User: Here is the target, a VRR-NUC domain-containing protein from Phascolarctobacterium faecium: MERTEKDVERYLCKRVKELGGKAYKFVSPGNAGVPDRVIIIPVQTDLGIGLTYFAEVKKPGELPRPLQKVVMRQMAHKGANVFTVATYEDVDDACEDMKKDRRDIEVAVRYAEKRGVL

And the starting nanobody: QVQLQESGGGLVQAGGSLRLSCAASERLDDFSAVGWFRQAPGREREFLAQIRILKNRAYYAESVKDRTTISRDNAKNTVYLEMNNLNADDTGIYFCAAADFPIFRGRGRYDYWGQGTQVTVSS

Where do they meet?

Advisor: Numbering each chain sequentially, the site spans a target helix carrying Lys69 to His77, a strand from Val82 to Val85, and an acidic helix from Glu89 to Asp101. The nanobody binds mainly through CDR2 and CDR3. Every structure and effect here is computed, with no binding measured. Each step modifies the reference, the best design so far.

User: Is Tyr59→Ile with Phe101→His an improvement?

Advisor: No, it's a large predicted step backward. Binder Tyr59 hydrogen-bonds to target Asp97, and binder Phe101 rests against target Met72, Arg73, Ala76 and Val82. Isoleucine lacks the hydroxyl and histidine is more polar, so either could explain why no reliable pose emerges.

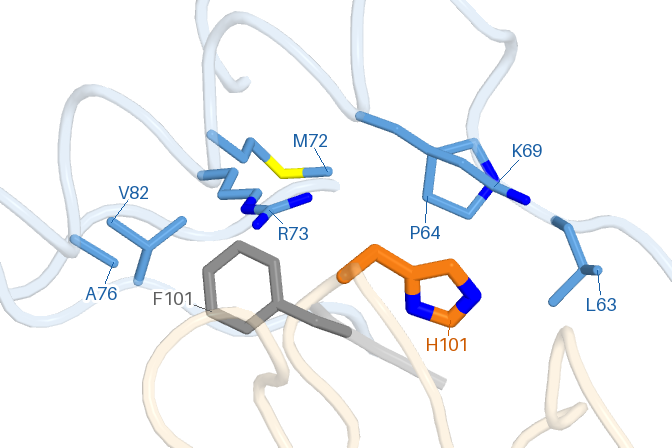
Phe101→His near target Met72, Arg73 and Val82, with the old side chain gray, the new orange and target residues blue. Here and below, any dashes link polar atoms that lie close in one sampled model; the discussion ignores those that don't recur across predictions.

User: Would Asp30→Ile with Asp100→Leu bind weaker or stronger?

Advisor: Much weaker, the prediction says. These binder aspartates pair with target Arg73 and Lys69, respectively. Hydrocarbon side chains cannot form those salt bridges, and the placement becomes uncertain.

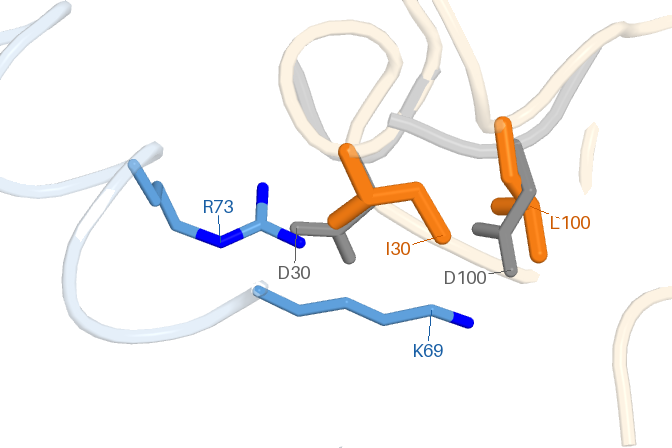
Asp30→Ile and Asp100→Leu laid onto the reference pose, by target Lys69 and Arg73.

User: I'm worried Arg57→Ile, Phe101→Asn, Arg107→Met and Arg109→Thr might wreck binding. Should I be?

Advisor: Yes, binding is predicted to worsen sharply, with no dependable pose. Binder Arg57 pairs with target Asp101 and Asp104, and binder Arg109 with target Asp90. Three positive charges and an aromatic ring go at once, so the cause is unresolved.

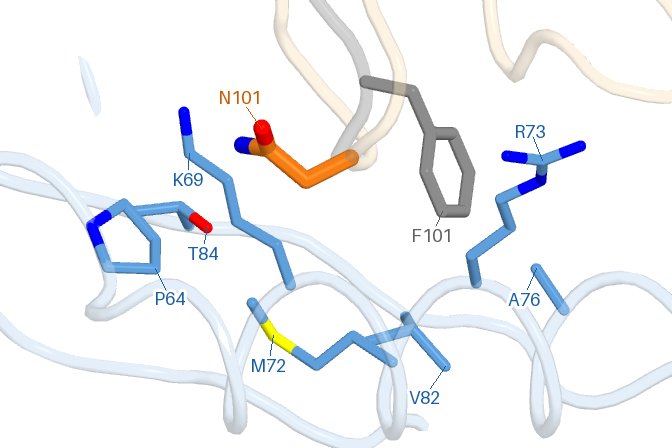
Phe101→Asn beside target Met72, Ala76 and Val82.

User: Does Pro102→Leu with Gly106→Pro improve on the reference?

Advisor: No, it's a predicted setback. Binder Pro102 touches target Lys69 and Met72 and hydrogen-bonds, backbone to backbone, with Thr84. Removing one proline and adding another may distort CDR3, though the pose is too uncertain to tell.

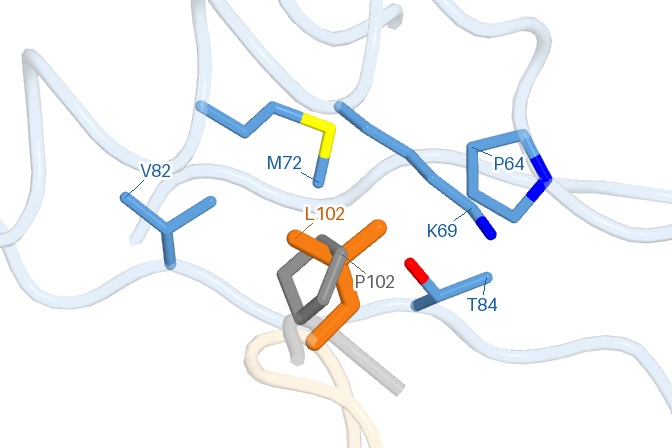
Pro102→Leu near target Met72 and Thr84.

User: Weaker or stronger with Asp29→Phe, Ala58→Thr, Phe104→Ile and Arg109→Lys?

Advisor: Probably neither; they're predicted roughly equal. The pose shifts. Binder Ile104 gives up phenylalanine's contacts with target Phe83, Thr84 and Asp97, and the salt bridges to target Lys69 and Asp90 go. New contacts with target Leu63, Pro64 and His77 may compensate.

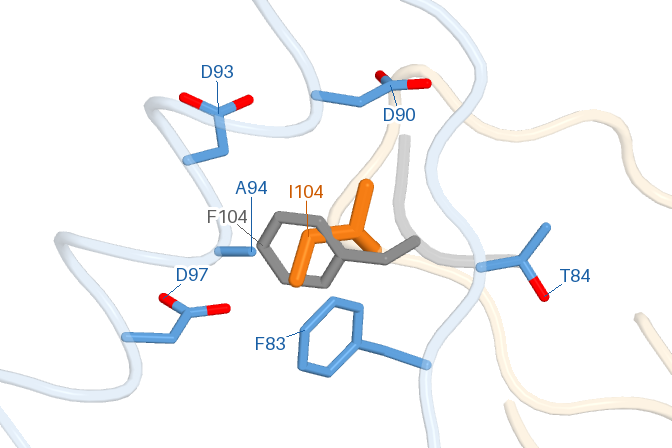
Phe104→Ile among target Phe83, Asp93 and Ala94.

User: Should I worry about Ala58→Thr, Phe104→Ile and Gly106→Leu?

Advisor: No, they're predicted to enhance binding, and this becomes the reference. Binder Ile104 keeps phenylalanine's packing against target Phe83, Asp93, Ala94 and Asp97, though not the Thr84 hydrogen bond. Where glycine only grazed target Asp93, Leu106 lies against Asp93 and Glu96, and its backbone hydrogen-bonds to Asp93. That added surface plausibly helps, but it isn't tested alone.

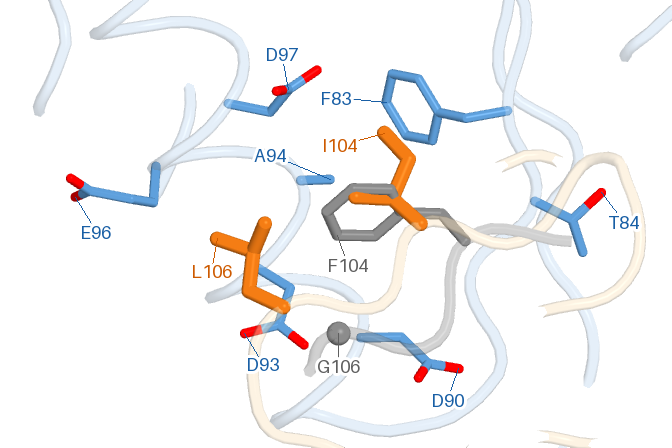
Phe104→Ile and Gly106→Leu along target Asp93, Glu96 and Asp97.

User: Is Ala33→Ser an improvement?

Advisor: Yes, a predicted improvement, and it carries forward. Neither side chain at this CDR1 position steadily touches the target, and two CDR2 contacts lapse, so the contacts don't explain the gain.

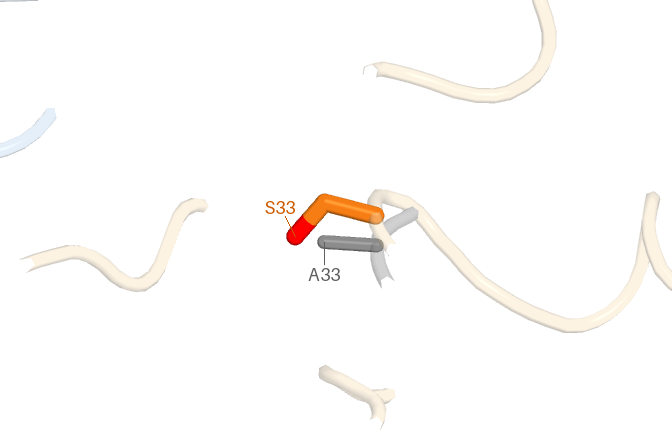
Ala33→Ser, with no target residue close enough to draw.

User: Would Arg57→Glu, Asp100→Gln and Phe101→Gly weaken or strengthen binding?

Advisor: Weaken it greatly, in the prediction, leaving no credible pose. Binder Glu57 would face like charges at target Asp97 and Asp101, binder Gln100 cannot form the salt bridge to target Lys69, and glycine leaves the patch around target Met72 uncovered.

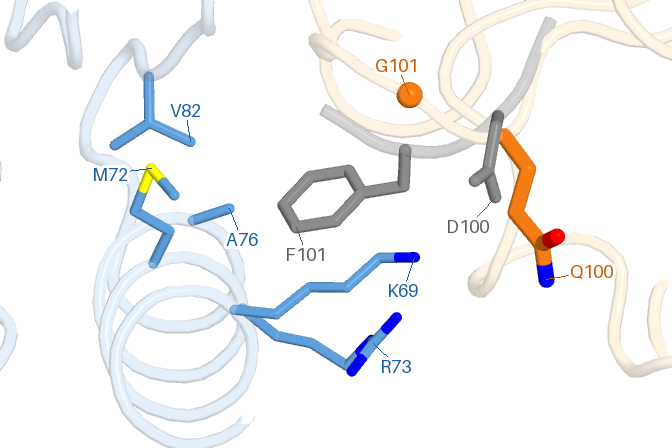
Phe101→Gly and Asp100→Gln laid onto the reference pose, by target Lys69 and Met72.

User: Could Asp30→Gln, Lys55→Asp, Thr58→Ile and Pro102→Leu wreck binding?

Advisor: Yes, a steep decline is predicted, with no settled placement. Binder Lys55 pairs with target Asp97 and Asp101, so reversing its charge probably brings repulsion. Losing the proline or the salt bridge to target Arg73 could contribute too.

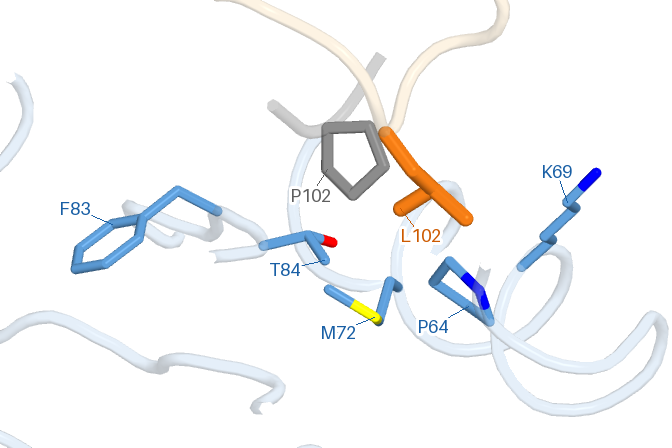
Pro102→Leu near target Pro64, Met72 and Phe83.

User: Do Arg57→Ser, Tyr59→Phe and Pro102→His improve things?

Advisor: No, the prediction is far worse and the pose unreliable. The binder loses Arg57's salt bridges, the Tyr59 hydroxyl that reaches target Asp97, and the proline nestled against target Pro64, Met72 and Phe83. Their effects can't be separated here.

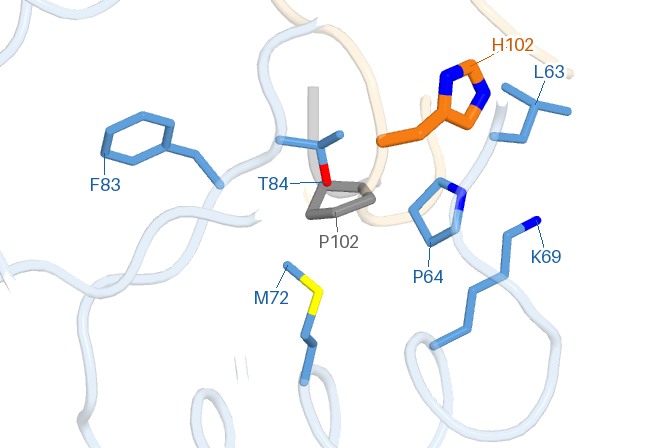
Pro102→His near target Pro64, Phe83 and Thr84.

User: Does Arg107→Asn make binding weaker or stronger?

Advisor: Much weaker, as modelled. Binder Arg107 only brushes target Asp93, and asparagine makes no steady contact. Elsewhere, binder Lys55 loses target Asp97, and binder Tyr59 loses target Lys100. Perhaps the positive charge helps position the nanobody on the acidic helix.

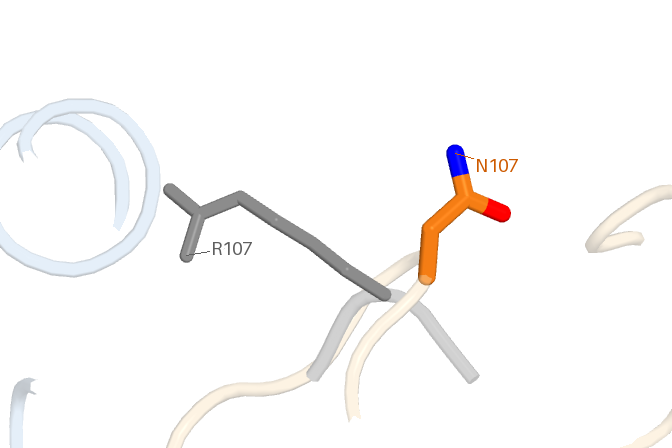
Arg107→Asn, with the old binder laid onto the new pose and no target residue close enough to draw.

User: Are Leu54→Arg, Arg57→Phe, Thr58→Asn and Arg107→Met cause for worry?

Advisor: Yes, predicted binding falls heavily, and no trustworthy pose remains. Binder Leu54 skims target Ala76 and His77, so arginine there may approach the like-charged target Arg73. Two arginines also leave the acidic helix, including binder Arg107, whose replacement alone is already costly.

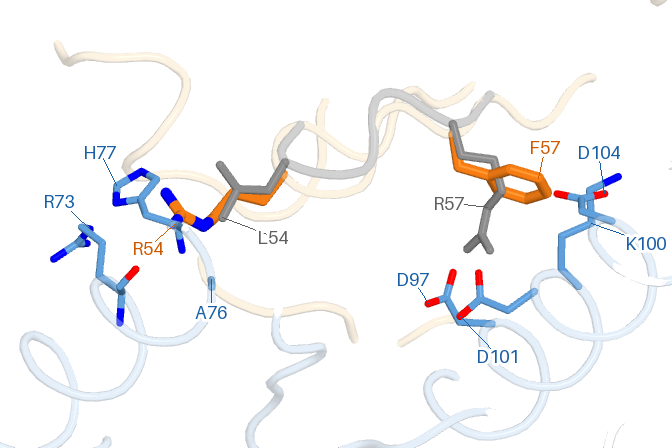
Arg57→Phe and Leu54→Arg laid onto the reference pose, near target His77, Asp97 and Asp101.

User: Is Pro102→Phe better than the reference?

Advisor: No, it's a predicted step backward. The new ring keeps the backbone bond to target Thr84 but leaves Pro64 for Arg73 and Ala76, while binder Phe101 loses target Val82 and Lys69. The neighboring rings seem to compete for one patch.

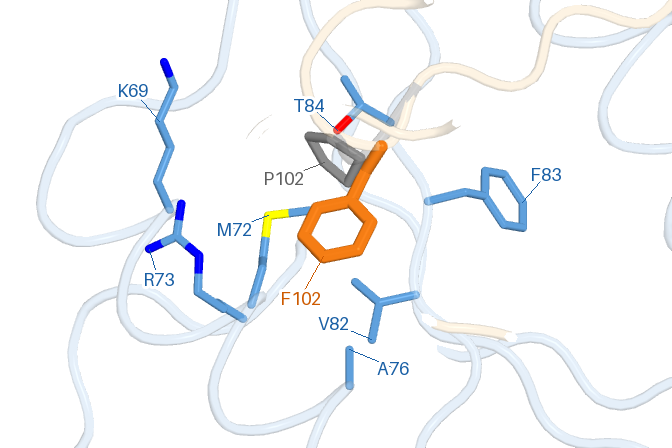
Pro102→Phe among target Met72, Arg73, Ala76 and Phe83.

User: Weaker or stronger with Asn56→Gly, Leu106→Gly and Arg109→Lys?

Advisor: Weaker, the model suggests, with a shifted pose. Binder position 56 stays out of contact, while Gly106 gives up target Asp93 and Glu96. Binder Lys109 trades arginine's salt bridge with target Asp93 for a contact with Leu63. CDR3's hold on the acidic helix apparently loosens.

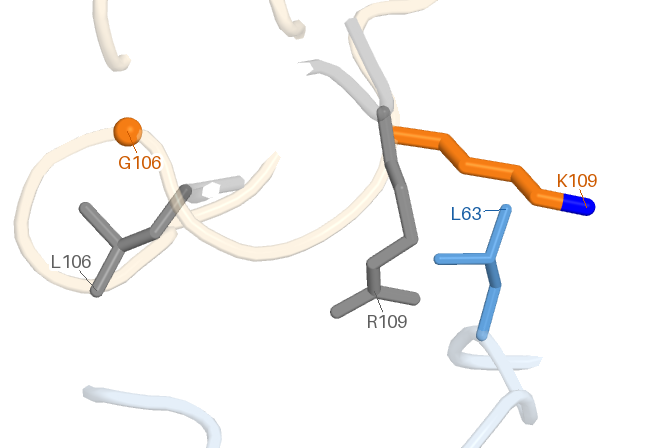
Arg109→Lys and Leu106→Gly near target Leu63, with the old binder laid onto the new pose.

User: Should Asp30→Ser, Arg57→Ser, Ala99→Ile and Ile103→Gly worry me?

Advisor: No, binding is expected to improve, making this the reference. The serines give up salt bridges to target Arg73, Asp97 and Asp101, so those at binder positions 30 and 57 are dispensable here. Binder Ile99 and Gly103 make no steady contact, while binder Ile104 trades target Asp93 for Asp90. CDR3 may settle differently, but the contacts don't account for the gain.

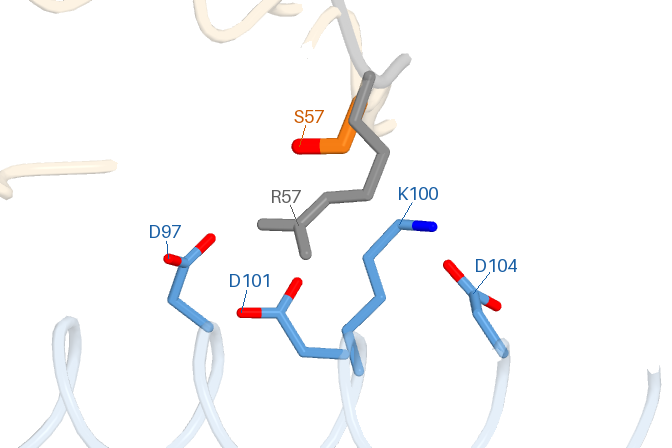
Arg57→Ser near target Asp97, Lys100 and Asp101.

User: Is Asn56→Gly with Tyr110→Phe an improvement?

Advisor: Yes, by prediction, and both carry forward. Neither binder position holds a steady target contact before or after, so any effect is presumably indirect, perhaps through loop shape.

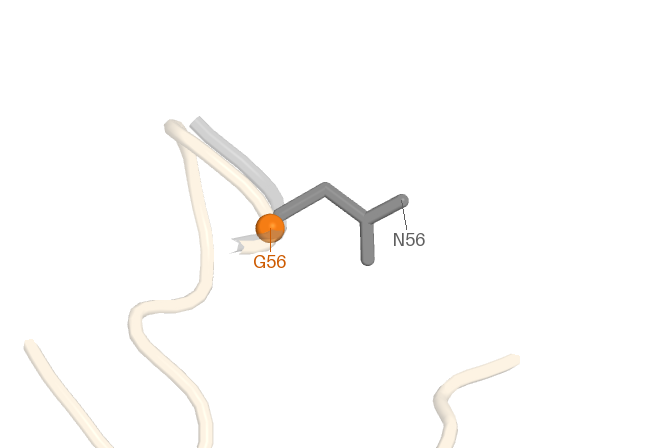
Asn56→Gly, with no target residue close enough to draw.

User: Would Asp100→Glu with Phe101→Gln bind weaker or stronger?

Advisor: Weaker, according to the prediction. Binder Glu100 reaches target Arg73 as well as Lys69, but Gln101 exchanges the ring's packing on target Met72, Arg73, Ala76 and Val82 for a backbone hydrogen bond to Arg73. The lost packing probably outweighs the extra salt bridge.

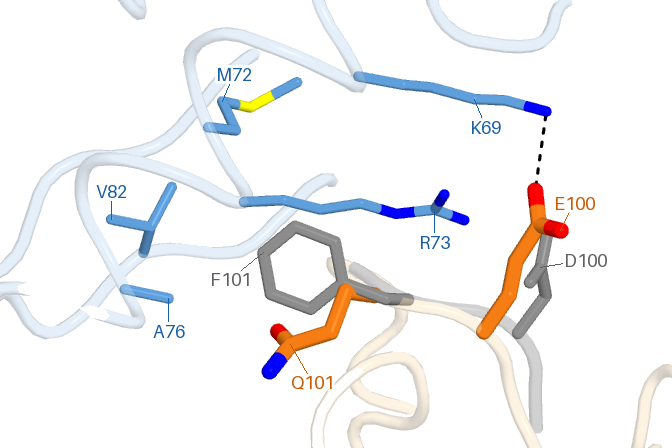
Phe101→Gln and Asp100→Glu by target Lys69, Met72 and Arg73.

User: Might Asp29→Phe with Leu106→Gly wreck binding?

Advisor: Yes, it's predicted to worsen greatly, with no clear pose. Binder Asp29 hydrogen-bonds to target His77, which phenylalanine's side chain cannot do, and glycine again removes the packing on target Asp93 and Glu96. Either could matter.

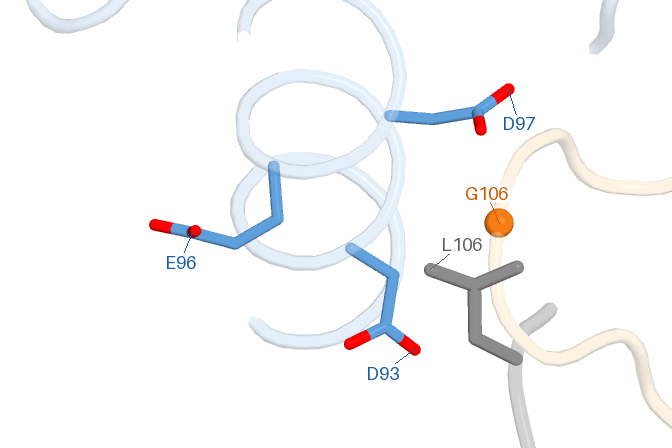
Leu106→Gly beside target Asp93, Glu96 and Asp97.

User: Which design is best overall?

Advisor: The one combining Asp30→Ser, Ala33→Ser, Asn56→Gly, Arg57→Ser, Ala58→Thr, Ala99→Ile, Ile103→Gly, Phe104→Ile, Gly106→Leu and Tyr110→Phe. It has a confidently modelled interface and is predicted to bind far better than the start: QVQLQESGGGLVQAGGSLRLSCAASERLDSFSSVGWFRQAPGREREFLAQIRILKGSTYYAESVKDRTTISRDNAKNTVYLEMNNLNADDTGIYFCAAIDFPGIRLRGRFDYWGQGTQVTVSS

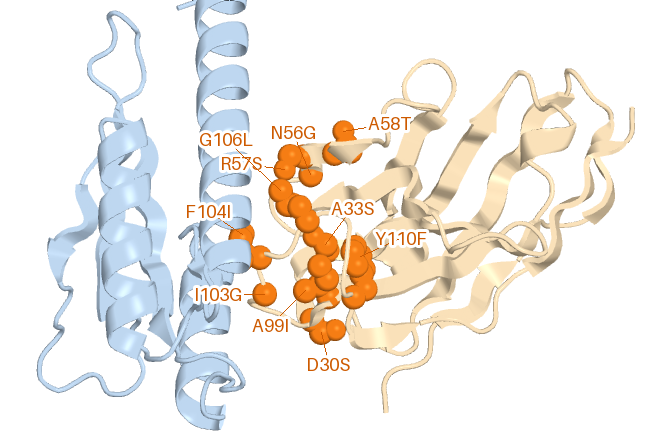
The final complex, with the target pale blue, the binder pale orange and side chains that differ from the start as orange spheres.

User: So what does this target want from a binder?

Advisor: The predictions favor a hydrophobic CDR3 center: aromatic Phe101 over target Met72, Ala76 and Val82, compact Pro102 against the target strand, and aliphatic Ile104 and Leu106 along the acidic helix.

Around it, they favor complementary polar groups. Binder Arg52, Lys55 and Tyr59 meet target Asp97, binder Arg107 ends up paired with target Glu96, binder Asp100 pairs with target Lys69, and binder Asp29 hydrogen-bonds to target His77.

Single replacements argue against a bulky ring at binder position 102 and against trading Arg107 for asparagine. Combined replacements suggest, less firmly, avoiding polar residues or glycine at binder position 101, glycine at 106, and acidic CDR2 side chains facing the acidic helix.